The target is a PqqD family protein from Phyllobacteriaceae.

Target sequence: MESNKYECVYRLANKDVASEEFDGEFVVLDLNNGRYYSMDGSAAIVWKALTEGSSPNHLAAACEDAGHFVPETIYGFCDQLESYGLLVPTTDRSDIALPLALAQAIRSKQLPPETTMFDDLAELMMADPIHEVDEAEGWPVRKPVPNGAAD

Starting nanobody, numbered sequentially along the chain like the target: QVQLVESGGGLVQPGGSLRLSCAASGFILLILEWAWFRQAPGKEREGVSWLNGEDGSTTYVDSVKDRFTISRHNANNTVYLQMNMLKPEDTAIYYCAARILVPAGRGVTSEHYWGQGTQVTVSS

A model of the two together, with the target as the first chain:
Amino acid sequence: MESNKYECVYRLANKDVASEEFDGEFVVLDLNNGRYYSMDGSAAIVWKALTEGSSPNHLAAACEDAGHFVPETIYGFCDQLESYGLLVPTTDRSDIALPLALAQAIRSKQLPPETTMFDDLAELMMADPIHEVDEAEGWPVRKPVPNGAAD
Amino acid sequence: QVQLVESGGGLVQPGGSLRLSCAASGFILLILEWAWFRQAPGKEREGVSWLNGEDGSTTYVDSVKDRFTISRHNANNTVYLQMNMLKPEDTAIYYCAARILVPAGRGVTSEHYWGQGTQVTVSS
Repeated sequence: MESNKYECVYRLANKDVASEEFDGEFVVLDLNNGRYYSMDGSAAIVWKALTEGSSPNHLAAACEDAGHFVPETIYGFCDQLESYGLLVPTTDRSDIALPLALAQAIRSKQLPPETTMFDDLAELMMADPIHEVDEAEGWPVRKPVPNGAAD
Repeated sequence: QVQLVESGGGLVQPGGSLRLSCAASGFILLILEWAWFRQAPGKEREGVSWLNGEDGSTTYVDSVKDRFTISRHNANNTVYLQMNMLKPEDTAIYYCAARILVPAGRGVTSEHYWGQGTQVTVSS
């Protein structure tokens, strides 16, 4: 009977998923698979609301009569975040109403939520290590990678 | 932006101990490496110790091995350098450095950051 995950609190899927907000946008790292995700616009608002304890139902309700996209778009995006292994529903029902500022923000967004996925995190994490220093550049500076695998 | 701040330097007698701290603040996604460097009067800056942020493994130069210990506290983005059995030759400005994954535009980048340095003086 109560199988609706969309009324529940969501949390980061595990300790190897990390998130940081800057300028109203989010970057989310998944250290499990070397991917990271950029979220802006309505995606950033959904991410913030979910990580602060509001449910997908709270977001969908905010969009229902005054938003620019249908509630099913919210649910689909939440499912996508779960399928990427970024968020998971808990068994706890959410009692945290969507903050007014976030409700107003999501209603104002014309584009539905989406992420931009990047799969080069492992390369970024290994690039330019401190212990490799070019004497000509001083410290700490990494030598440029040779072009085209050194021709 | 990201800032590293060292503390714990000072004057100590030969054979004594000091513990340096370095705290990182700002928009930090992940700290990939920590390092301590030092520069003695009239010498080039040299690395002292490194700590891999991913697996916690450590490396030291031979001159400080078994006397210095690098460690970290992830919850507060802080690295430490415990310096024991200090010698006059350890007198230097000590610098904290880190390689940190930070937001950049719509993606991420790794950048190197340096602290301001803290003076360690081992009295002769």

Every structure here is modelled, and every effect on binding is a computed judgment of that interface rather than a measurement.

## Two aromatic rings

What happens when the binder takes L30F in CDR1 and V108Y in CDR3? The calculation strongly disfavors the mutant. In the baseline, our starting design, L30 rests against the target's L31 and M125, and V108 against its Y36. The rings may be too bulky, but the mutant has no reliable placement to check that against.

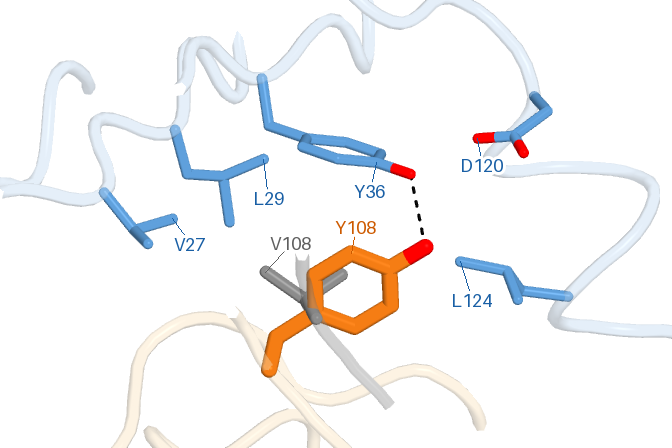
V108Y near target V27, L29, Y36 and L124, with the old side chain gray, the new one orange and target residues blue. Here and below, any dashes link polar atoms that lie close in one sampled model; a bond that most other predictions lack is treated as absent in the text.

## Small edits in CDR3

How about L101V with G105A? Computed binding drops sharply. Binder L101 originally meets target L29, while G105 only grazes target F22. Valine has less reach and alanine restricts the backbone, but the model cannot place this mutant with confidence, so the cause stays open.

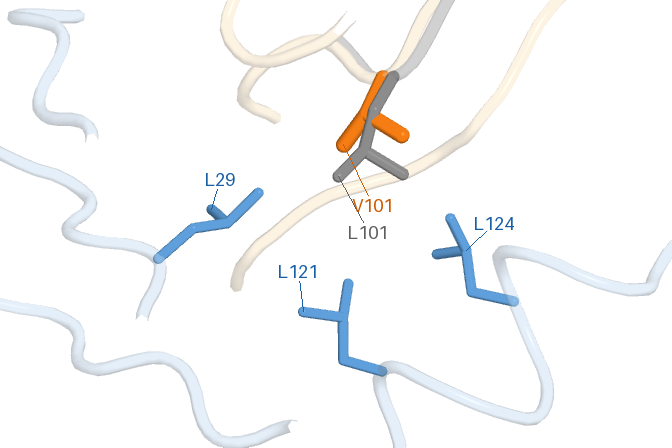
L101V beside target L29, L121 and L124.

## A pair of leucines

And if L101V comes with L30N? This is expected to be a much weaker binder, again with an uncertain pose. Both leucines lie against hydrophobic target residues, which a polar asparagine and a shorter valine plausibly cover less well.

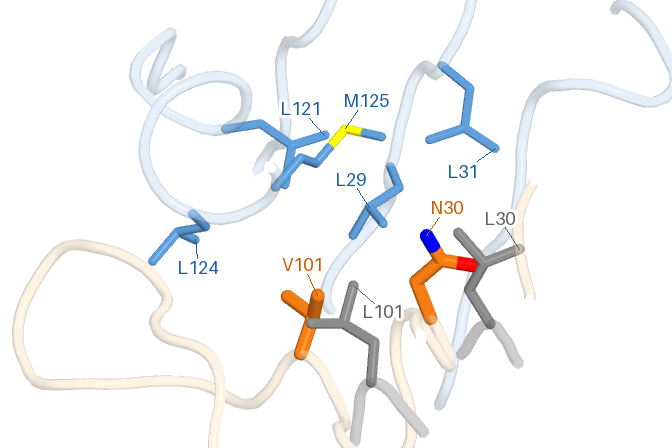
L30N and L101V among target L29, L31, L121, L124 and M125.

## Neighbors in CDR1

What do I28P and L29Q do together? Computed binding goes far down. Binder I28 hardly reaches target E20, but binder L29 nestles against the target's E20, V27 and L29. Proline could distort the loop or glutamine could suit that patch poorly; no dependable pose emerges to tell us.

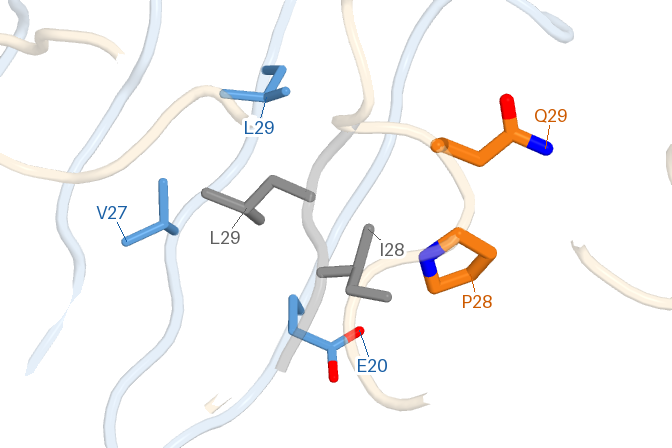
L29Q and I28P, laid onto the earlier design's pose, near target E20, V27 and L29.

## Across two loops

What about I28D and L29M, plus S110G in CDR3? The mutant is heavily disfavored by the calculation. Methionine keeps position 29 hydrophobic, though aspartate puts a negative charge near target E20, and S110 only skims target L124 and A127 to begin with. With the new pose unresolved, no single edit can be blamed.

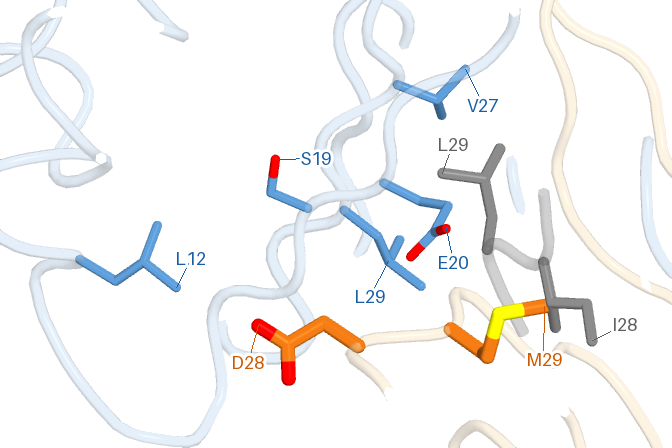
L29M and I28D near target E20, V27 and L29.

## The end of CDR3

How does H112Y fare alone? Computed binding goes down. Binder H112 hydrogen-bonds to the backbone of target D128 and touches D128, I130 and P140. Tyrosine keeps I130 and P140 but gives up D128, which may account for the drop here.

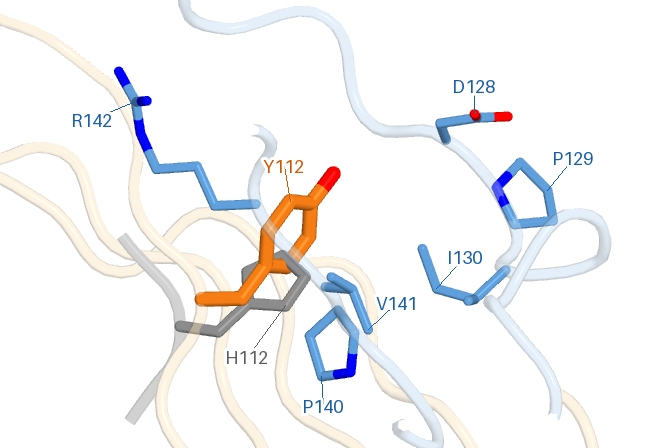
H112Y beside target D128, I130 and P140.

## A hydroxyl at position 27

What does F27Y do in CDR1? Predicted binding is about unchanged. Either ring leans on target F22, and the added hydroxyl finds no partner. Elsewhere, binder A35 loses touch with target I130, at no evident cost.

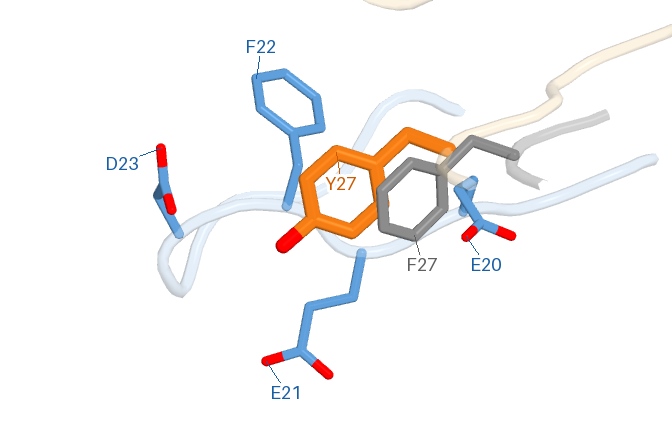
F27Y next to target E20, E21, F22 and D23.

## Two positive charges

What if F27R is paired with P103K in CDR3? The calculation favors this mutant, and it becomes the baseline. Both old residues touch target F22, and both new ones still do. Binder R27 adds a salt bridge to target D23, while K103 adds one to E25 and reaches V27.

Long basic side chains seem well matched to this acidic stretch, since their carbon stems can cover the ring while their tips pair with carboxylates. The credit belongs to the pair.

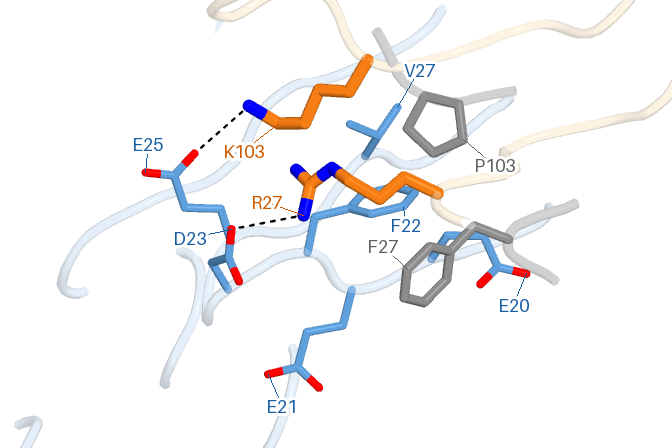
P103K and F27R among target F22, D23, E25 and V27.

## Glycine and leucine in CDR3

How do R106G and S110L compare with that baseline? A weaker binder is expected. Binder R106 forms a salt bridge with target D40, a hydrogen bond to T116 and a backbone hydrogen bond to S38. Glycine keeps none of these, while L110 settles against target A127. Binder E33 also loses some contact with target H131, so the cost may be spread around.

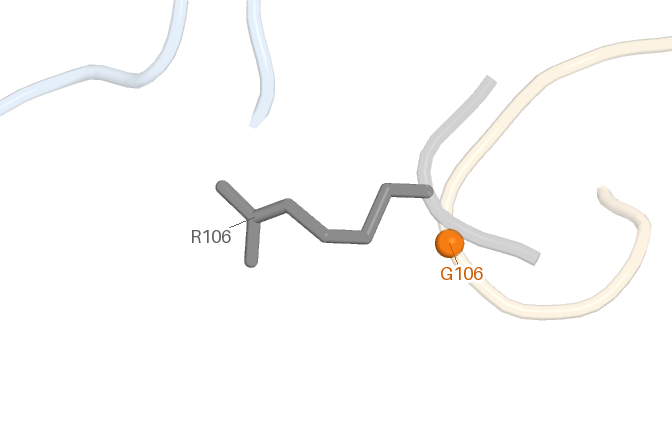
R106G, with the old binder laid onto the new pose.

## Methionine and proline in CDR3

What about R106M and S110P at the same sites? The calculation shows no clear preference. M106 only brushes target S38 and F118, and P110 rests on A127. Arginine's polar bonds are gone here too, so their loss alone probably does not explain the previous mutant.

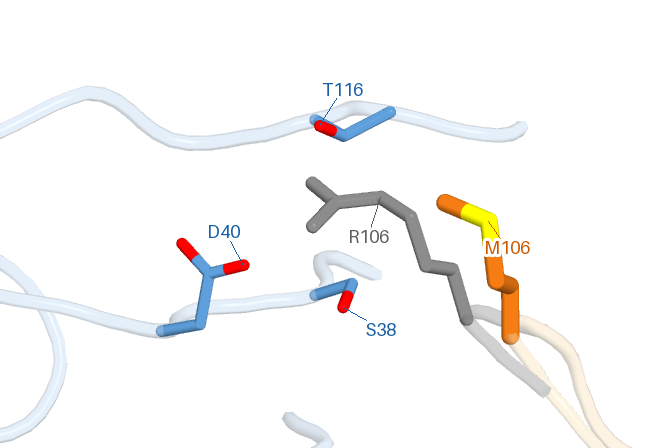
R106M near target S38, D40 and T116.

## Around the target's long loop

What follows from E33D in CDR1 with R99L and G107S in CDR3? Computed binding falls. Binder E33 hydrogen-bonds to the backbone of target I130 and H131, and R99 to that of M125 and A127. Aspartate is shorter and leucine has no polar tip; these bonds vanish and the pose shifts. S107 gains contact with target Y36 and F118, apparently too little to compensate.

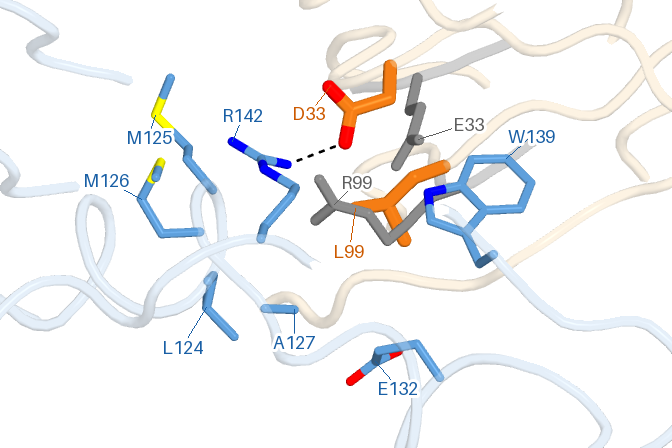
R99L and E33D near target M125, A127 and W139.

## Lysine and tryptophan

How does the binder respond to L29K with E54W in CDR2? Predicted binding stays roughly level, although the pose moves. K29 keeps target F22, trades E20 and V27 for a hydrogen bond to the E21 backbone, and so need not be hydrophobic to fit. Where E54 just grazes target M125, W54 spreads over D16, A18, L31 and M125. Binder R27 slips off F22, and gains and losses seem to cancel.

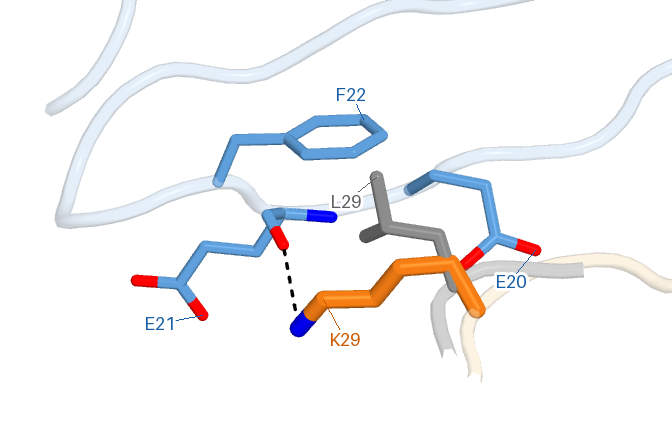
L29K beside target E20, E21 and F22, with the old binder laid onto the new pose.

## Proline and isoleucine

What comes of E33P with T59I in CDR2? The mutant is expected to bind far more weakly. P33 touches target W139 but cannot make glutamate's hydrogen bonds. In the shifted pose, binder R99 also loses its bonds to the target backbone. I59 reaches target I130, H131 and V133, which threonine never steadily does, yet this seems a poor exchange for the polar anchors.

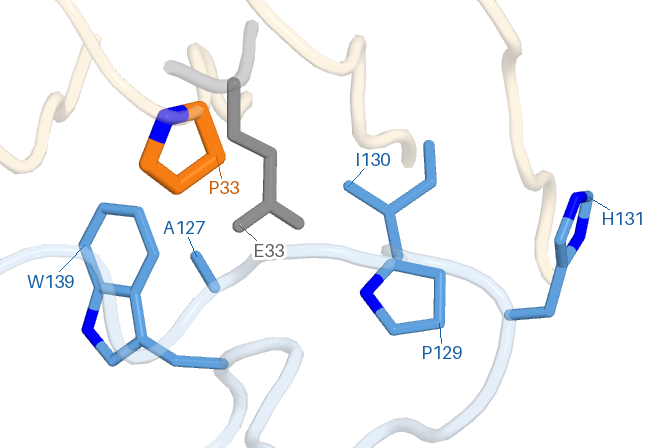
E33P near target P129, I130, H131 and W139.

## A side chain at position 107

What does G107E do by itself? Computed binding goes up, and the mutant is the new baseline. Glycine is only in faint contact with target Y36 and F118, whereas glutamate lies against F118. No salt bridge appears, so the benefit may come from its carbon stem covering the ring.

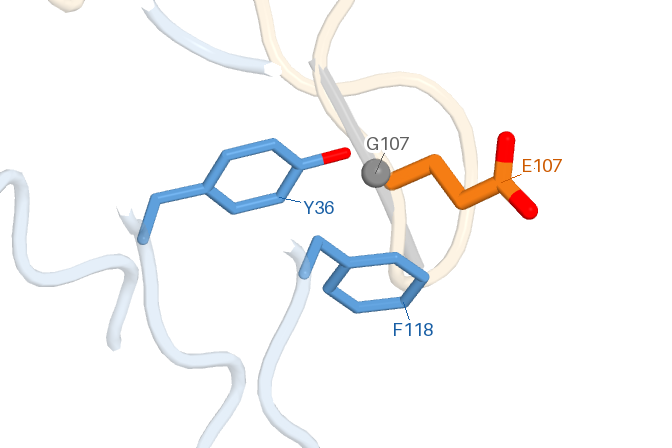
G107E beside target Y36 and F118.

## Three nonpolar replacements

How about L29V, R106A and S110M together? The calculation favors them, and all three join the baseline. Binder V29 keeps target F22 and swaps E20 and V27 for target L29. A106 drops arginine's side-chain bonds but retains the backbone bond to target S38. M110 extends across target A127 and D128, and binder V108 picks up target V27. Better nonpolar coverage is a plausible reason, though no edit is isolated.

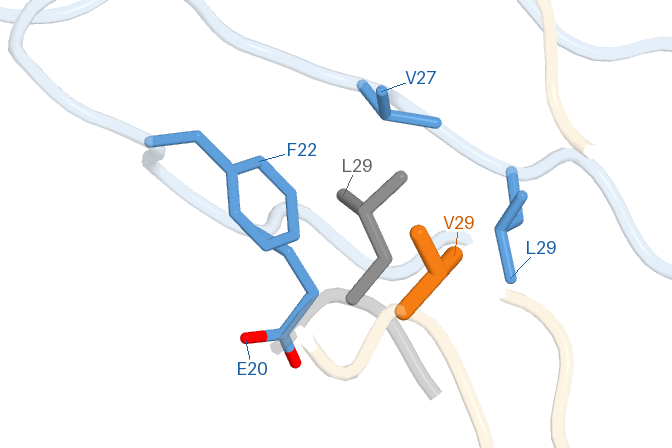
L29V among target E20, F22, V27 and L29.

## Methionine and tyrosine

What happens with R99M and H112Y? This is expected to be a weaker binder. M99 touches target A127 and I130 but loses arginine's bonds to the backbone of M125 and A127. This time Y112 keeps the D128 backbone bond and reaches target P140, V141 and R142. Losing R99 is a plausible cause, but H112Y is also disfavored alone and may contribute.

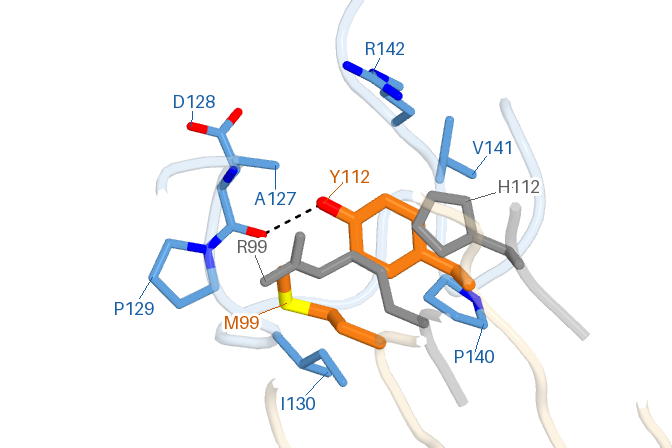
H112Y and R99M near target A127, D128, I130 and P140.

## What this target wants

The best design carries F27R, L29V, P103K, R106A, G107E and S110M. It has a confidently modelled interface and is predicted to bind far better than the start.

Final sequence: QVQLVESGGGLVQPGGSLRLSCAASGRIVLILEWAWFRQAPGKEREGVSWLNGEDGSTTYVDSVKDRFTISRHNANNTVYLQMNMLKPEDTAIYYCAARILVKAGAEVTMEHYWGQGTQVTVSS

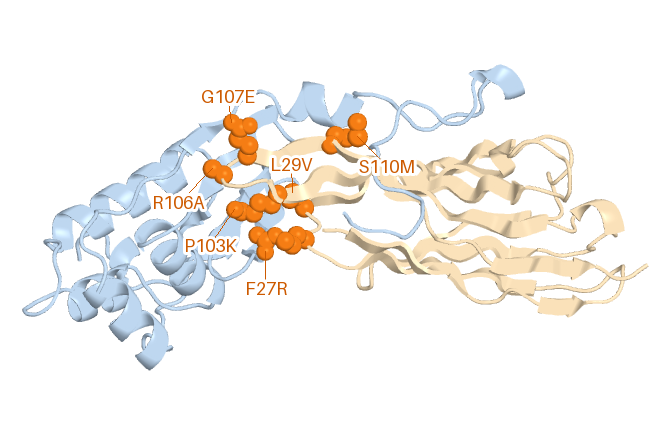
The final complex, with the target pale blue, the binder pale orange and side chains that differ from the start as orange spheres.

The predictions favor keeping binder E33 and R99, whose long polar side chains grip the target backbone between M125 and I130, along with H112 at target D128. Around them, binder F37, W50 and W114 supply aromatic contact with target I130, H131 and W139.

At the target's F22, D23 and E25, the calculation prefers long basic residues at binder positions 27 and 103. It also favors glutamate at 107 against target F118, and the combination of valine at 29, alanine at 106 and methionine at 110. The salt bridge to target D40 appears dispensable.

The predictions argue against shortening E33, stripping the polar tip from R99 or putting tyrosine at 112. They also support leaving binder I28, L30, L101 and V108 alone, though those positions are only changed in combinations. Above all, added hydrophobic contact is not favored when it comes at the expense of the bonds that E33 and R99 make to the target backbone.